The target is a CooT family nickel-binding protein from Methanomassiliicoccales: MCRSTVYMSTKEGVLELVQNAVRLNLEDDLLIIIDDVGERLELRNVRIQEVNLISNNIVLAKDPSEN

The starting binder is a nanobody (VHH): QVQLVESGGGLVQPGGSLRLSCAASGRGLEDYVINWVRQPPGKGLEWVSGIILILDTPTYADSVEGRFTIIRDNDKKMVYLQMTSLKTEDTAVYYCAKGPSNRRIGGFDYEGQGTQVTVSS

Computed backbone of the complex, before any changes:
Amino acid sequence: MCRSTVYMSTKEGVLELVQNAVRLNLEDDLLIIIDDVGERLELRNVRIQEVNLISNNIVLAKDPSEN
Amino acid sequence: QVQLVESGGGLVQPGGSLRLSCAASGRGLEDYVINWVRQPPGKGLEWVSGIILILDTPTYADSVEGRFTIIRDNDKKMVYLQMTSLKTEDTAVYYCAKGPSNRRIGGFDYEGQGTQVTVSS
Repeated sequence: MCRSTVYMSTKEGVLELVQNAVRLNLEDDLLIIIDDVGERLELRNVRIQEVNLISNNIVLAKDPSEN
Repeated sequence: QVQLVESGGGLVQPGGSLRLSCAASGRGLEDYVINWVRQPPGKGLEWVSGIILILDTPTYADSVEGRFTIIRDNDKKMVYLQMTSLKTEDTAVYYCAKGPSNRRIGGFDYEGQGTQVTVSS
């Protein structure tokens, strides 16, 4: 089964946030990440910087807060 | 690299409160997810709470949500676990650890001996 690793981009490189992600839902300013056992991580103030479909890596970046 | 040392455990009555401390040393704390995990007597490790420091985003296990609060103090390089409404089943050795936000078992990198929390009825 194909699974993705989700990272956060930082000044020093990347920070691993979610192993074995199977679904990402973006609803307005809310990103919901669901892993292979059904656990949810809900993030605000992030954007998807890169989706690598060969390596199955997803990189998020911090987005400034509204206002 | 970041090193973590936990403290602040003790004996409390059910319904009581206690604040655990996770002292960080080294550089780049902001680039980590810091987690609290616990080991109840005679049981395996259980994830309790975590914070994605760059996003200031806390997460909690269902069993502690609404009762525990993870708090950061960037100036002092500290992460705290504020525990309230403590129950006897919260009795455990508590560790702070580096690791991903969704790692439930085995992925956490901890170095301390833990801090004992005992909730006596």

The site consists mostly of β-strands, on which the target presents the nonpolar side chains of M8, L15, L17, V18, L41, L43 and V46 alongside polar Q19 and acidic D35 and E39. Binder residues V33, I52, I54 and L55 cover much of the nonpolar surface, while binder residues 100 to 102 run beside target L17 to Q19. Residues are numbered sequentially along each chain, not by an antibody scheme.

All structures and outcomes here come from computation rather than measurement. Each variant is made from, and compared with, the best design so far, called the parent sequence.

Predicted binding after I52→W and R103→N is far weaker. In the parent, I52 lies against target L17 and L41, whereas R103 has no steady partner. The variant cannot be placed on the target with confidence, so its contacts are unknown. An indole may be too large for the space beside the two leucines, although the mutations are not tested separately.

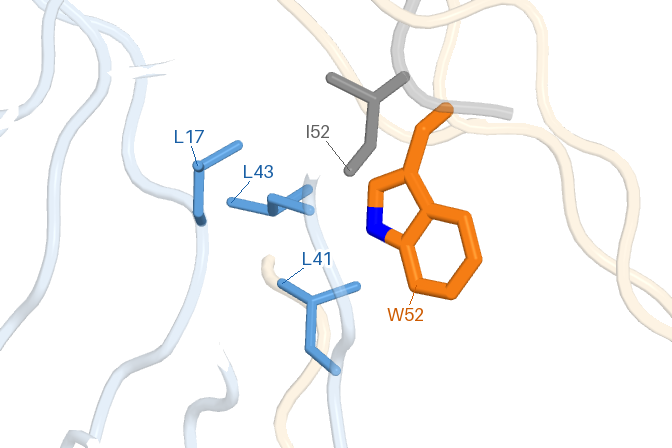
Binder mutation I52→W is shown with the old side chain in gray, the new one in orange, and target L17, L41 and L43 in blue. Only one of the repeated predictions is pictured each time, with dashes for its possible hydrogen bonds; some don't hold up in repeat predictions, and the text doesn't count them.

Compared with the parent sequence, L55→I with T57→F produces much looser modelled binding. Binder L55 normally nestles among target M8, L43, V46 and K62, and T57 only grazes target E42 and L43. No reliable complex emerges for the variant. Moving the branch point at 55 could spoil a close fit, a ring at 57 could crowd the target strand, or both could happen.

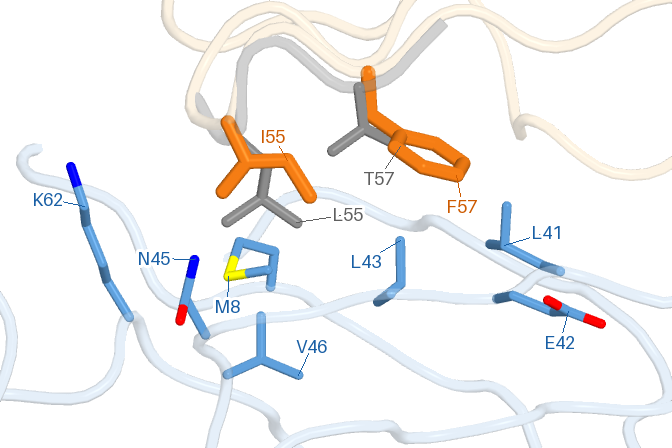
Binder mutations L55→I and T57→F are shown with target M8, E42, L43, V46 and K62.

The variant carrying S101→A and N102→I is predicted to bind about as well as the parent. Binder A101 keeps the main-chain hydrogen bond to target L17, which needs no serine hydroxyl. I102 gives up the asparagine's hydrogen bonds to target D35 and the Q19 backbone, and rests against target V18, D35, E39, R40 and L41. Binder I54 also loses contact with target M8. Gains and losses may cancel here, and the pair is not carried forward.

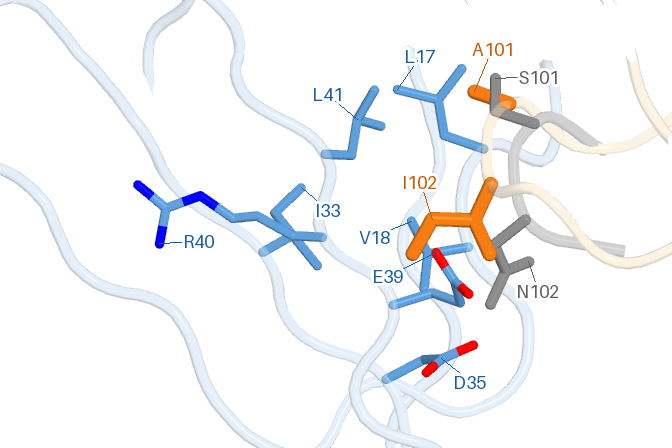
Binder mutations S101→A and N102→I are shown with target L17, V18, D35, E39, R40 and L41.

Introduce D31→G and I54→L, and the result is a decline in predicted binding. In the parent, D31 touches target T10 and the like-charged E12, while I54 contacts target M8 and T10 and makes a backbone hydrogen bond to target K62. The variant's position on the target is uncertain. Any relief from removing the charge is perhaps outweighed by glycine's flexibility or leucine's different shape.

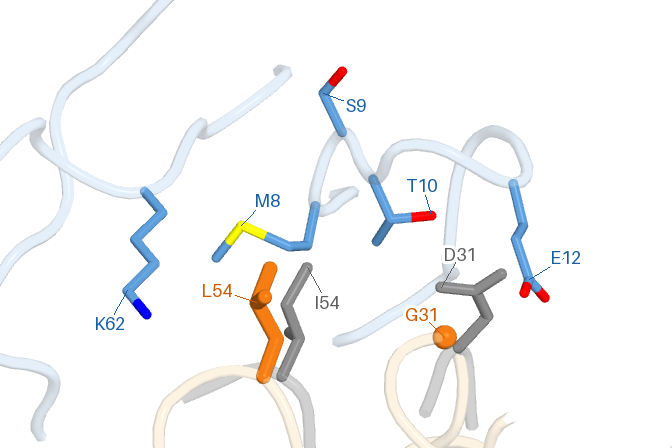
Binder mutations D31→G and I54→L are shown with target M8, T10, E12 and K62.

T57→W, on the computed evidence, probably makes a worse binder. Threonine makes only glancing contact with target E42 and L43, and with tryptophan in its place no dependable arrangement is found. Because this mutation stands alone, it suggests that a lightly engaged position does not necessarily have room for a large ring.

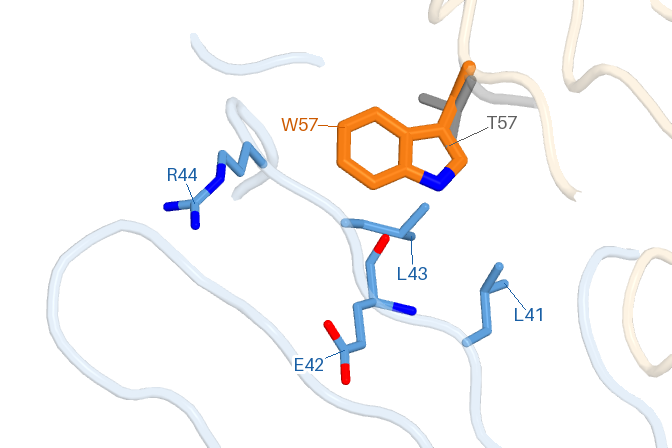
Binder mutation T57→W is shown with target L41, E42, L43 and R44.

Binding after P58→T and S101→A is predicted to be far stronger. Neither proline nor threonine at 58 makes steady contact with the target. Alanine at 101 retains the main-chain bond to target L17, although the serine's contact with target L41 is absent in this model. These contacts do not explain the gain. Replacing proline may relax the binder's backbone, or a methyl group may suit the target's leucines better than a hydroxyl. Both mutations enter the parent sequence.

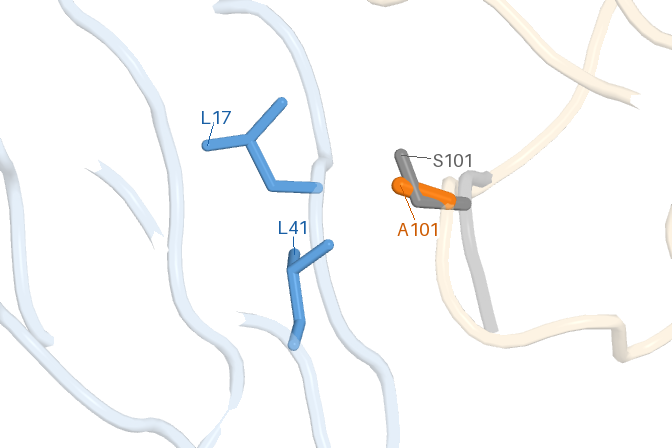
Binder mutation S101→A is shown with target L17 and L41.

Set against this new parent, T57→M with A101→W produces much looser computed binding. Binder M57 reaches target L41, where threonine only brushed E42 and L43. W101 keeps the bond to target L17 and spreads over target E39, R40 and L41, and binder N102 gains contact with target Q19. The added contacts evidently do not mean a better fit, and bulk at either position may strain the approach to the strands.

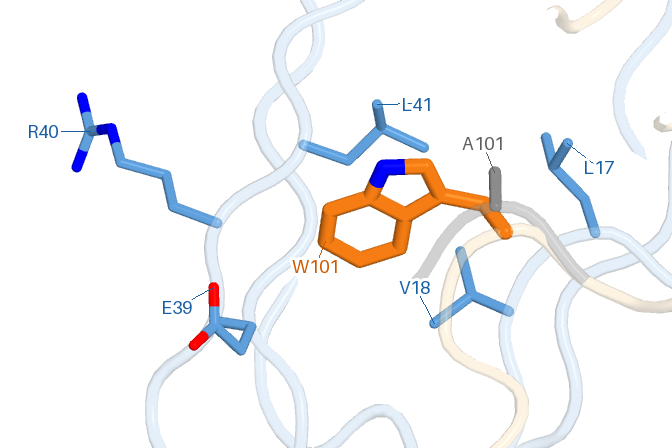
Binder mutation A101→W is shown with target L17, E39, R40 and L41.

The N102→R variant is expected to bind the target worse. Asparagine sits against target V18 and hydrogen-bonds to both target D35 and the Q19 backbone, whereas arginine makes only a hydrogen bond to Q19. Nearby, binder A101 gains contact with target L17, but P100 loses its contact with target Q19. The short amide appears to have the reach to serve both partners, and the longer arginine forms no salt bridge in compensation.

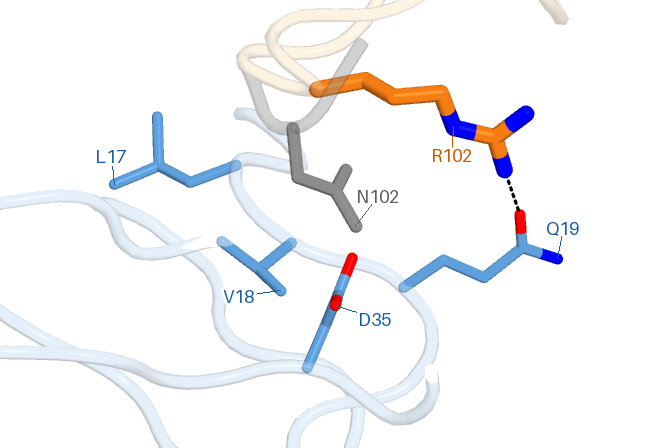
Binder mutation N102→R is shown with target V18, Q19 and D35.

Introduce V33→A and P100→M, and modelled binding declines. Alanine still touches target L15, as valine did, and methionine adds target E16 to the proline's contact with Q19. Binder A101 gains contact with target L17 and N102 gains a main-chain bond to it, but N102 loses its bond to target D35. That loss, or thinner coverage of target L15, could account for the result.

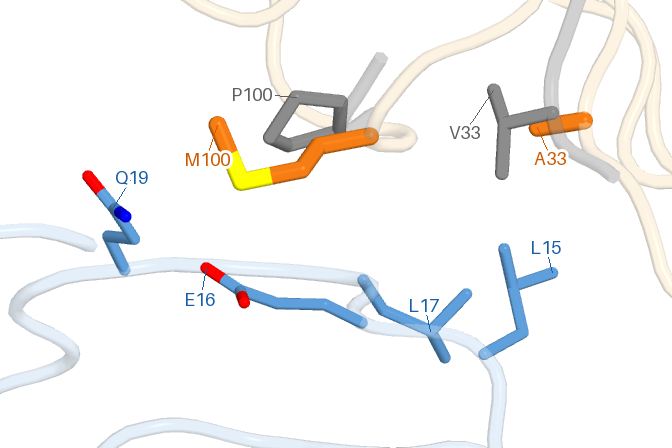
Binder mutations V33→A and P100→M are shown with target L15, E16, L17 and Q19.

D31→N is, by prediction, probably a neutral change. The amide preserves the contact with target T10 and removes a negative charge near target E12. The repulsion therefore seems to cost little, perhaps because water screens it beside this target loop. The parent keeps D31.

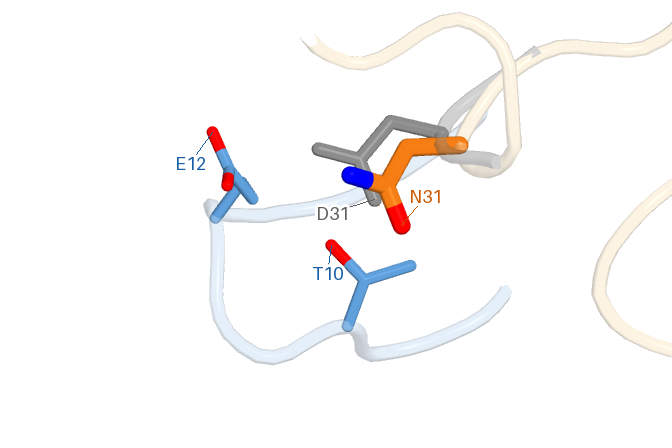
Binder mutation D31→N is shown with target T10 and E12.

Computed binding after N102→F is far weaker. The ring lies against target E39, R40 and L41, abandoning the asparagine's contact with V18 and its hydrogen bonds to Q19 and D35. Binder I54 also parts from target M8. Nonpolar contact appears a poor substitute for these directed bonds. Isoleucine lost the same bonds with no net penalty, but it came with S101→A, which may have masked a cost.

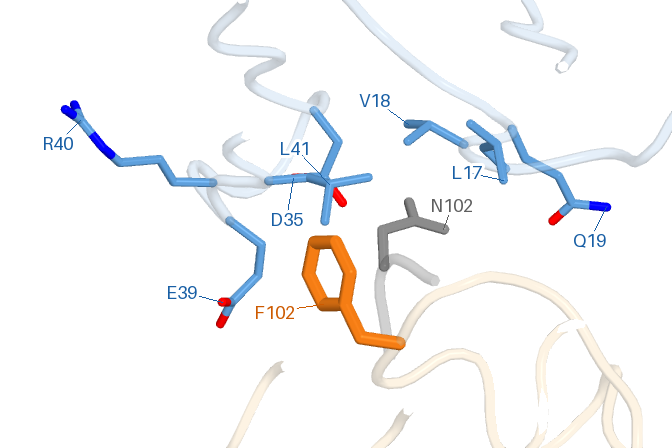
Binder mutation N102→F is shown with target V18, Q19, D35, E39, R40 and L41.

Relative to the parent sequence, Y32→V with P100→S produces tighter predicted binding. Little changes at the mutated positions: residue 32 still skims target L15, and residue 100 still rests on target Q19. Farther along the loop, however, binder R104 gains a hydrogen bond to the backbone of target Q19. Releasing the proline's constraint may let the loop settle, although V32 could also contribute. Both mutations are carried forward.

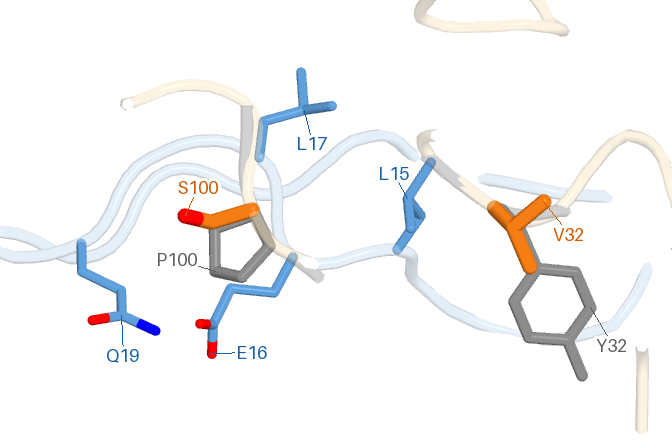
Binder mutations Y32→V and P100→S are shown with target L15, E16, L17 and Q19.

The variant with I54→Q and N102→S binds far worse in the prediction. Binder Q54 keeps the contact with target M8 and the backbone bond to K62, but trades contact with target T10 for a hydrogen bond to the S9 backbone. Binder S102 makes a main-chain bond to target L17 in place of the asparagine's interactions with V18, Q19 and D35, and binder R104 loses its bond to Q19. The broken polar network is a plausible cause, though a polar residue at 54 may share the blame.

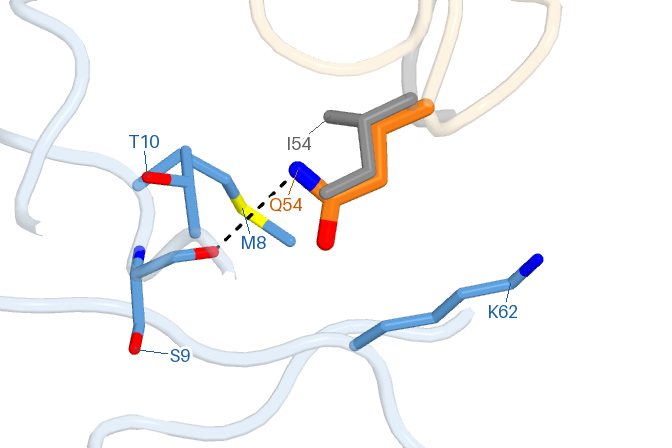
Binder mutation I54→Q is shown with target M8, S9, T10 and K62.

Introduce A101→L and R104→P, and what follows is a steep decline in expected binding. Leucine has the same target partners as alanine in this parent, L17 and L41. Proline scarcely reaches target Q19, whereas arginine bonded to its backbone and formed salt bridges with target D35 and D36. New contacts from binder D31 to target E12 and from binder S100 to target E16 do not compensate. Lost charge pairing is the most visible explanation, but loop stiffness or bulk at 101 may add to it.

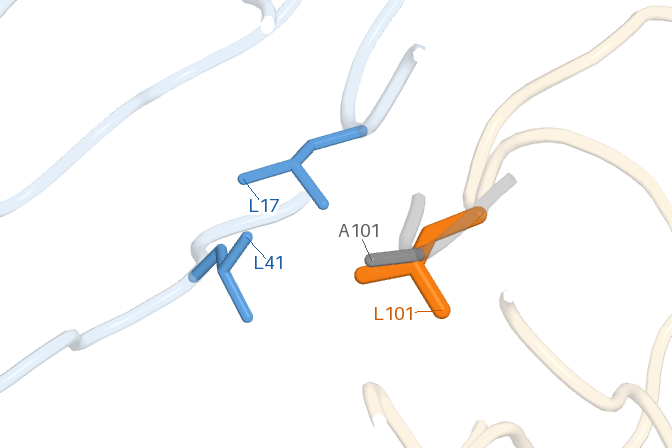
Binder mutation A101→L is shown with target L17 and L41.

R104→K, as modelled, probably makes a better binder. Lysine retains the salt bridges to target D35 and D36 and lies against target Q19 instead of hydrogen-bonding to its backbone. Its compact ammonium group may fit beside the aspartates more easily than the broad guanidinium. K104 joins the parent sequence.

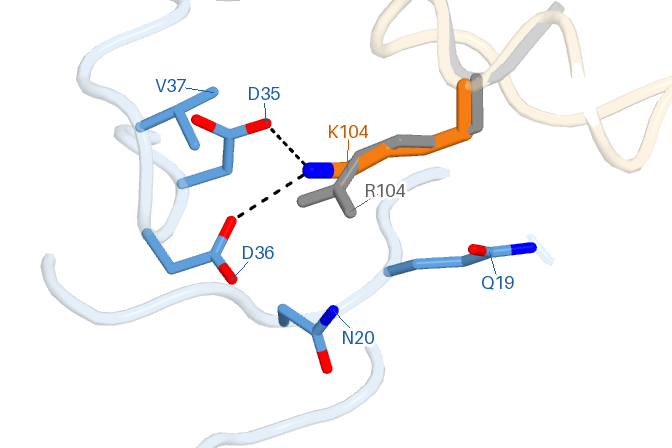
Binder mutation R104→K is shown with target Q19, D35 and D36.

Predicted binding after V33→F and S100→T is far weaker. Valine touches only target L15, while phenylalanine extends across L15, E16 and L17. Threonine likewise adds target E16 and L17 to the serine's contact with Q19. Both larger side chains press on the same stretch of strand and may crowd it, so their individual effects cannot be told apart. Neither is kept.

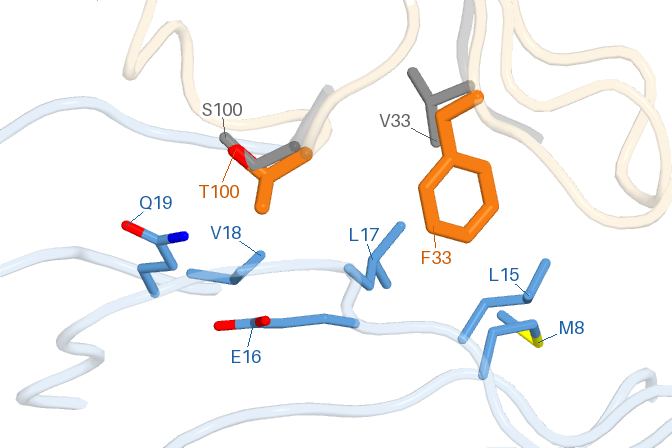
Binder mutations V33→F and S100→T are shown with target L15, E16, L17 and Q19.

The best design overall carries Y32→V, P58→T, P100→S, S101→A and R104→K. Its interface is modelled with confidence, and it is predicted to bind far better than the starting nanobody. Its sequence is: QVQLVESGGGLVQPGGSLRLSCAASGRGLEDVVINWVRQPPGKGLEWVSGIILILDTTTYADSVEGRFTIIRDNDKKMVYLQMTSLKTEDTAVYYCAKGSANRKIGGFDYEGQGTQVTVSS

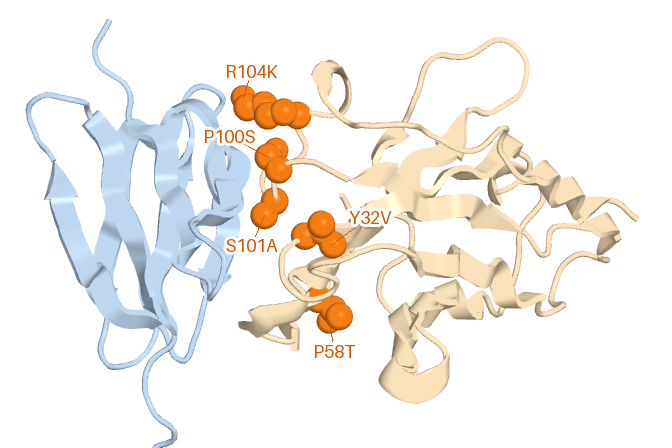
The whole final complex is shown with the target in pale blue, the binder in pale orange, and the side chains that differ from the start as orange spheres.

Against this target, the predictions favor medium-sized aliphatic side chains over the nonpolar surface. Binder V33 meets target L15, I52 meets target L17 and L41, I54 meets target M8 and T10, and L55 meets target M8, L43 and V46. These binder positions change only in paired mutations, so their individual preferences remain tentative.

Beside target L17 to Q19, the predictions favor small residues at binder positions 100 and 101, with the main chain of A101 bonded to target L17. They favor asparagine at 102 to link target D35 with the Q19 backbone, and a positive charge at 104, lysine ahead of arginine, to meet target D35 and D36. Binder R103 adds a salt bridge to target E39 in the final model. Binder V32 and T58 belong to favorable pairs despite little or no target contact, and position 31 accepts either aspartate or asparagine.

The predictions disfavor giving up the hydrogen bonds at 102 and, less certainly, the charge at 104. They also weigh against a large side chain at 57 and, on the evidence of pairs, at 33, 52, 100 and 101, even where the larger residue touches more of the target.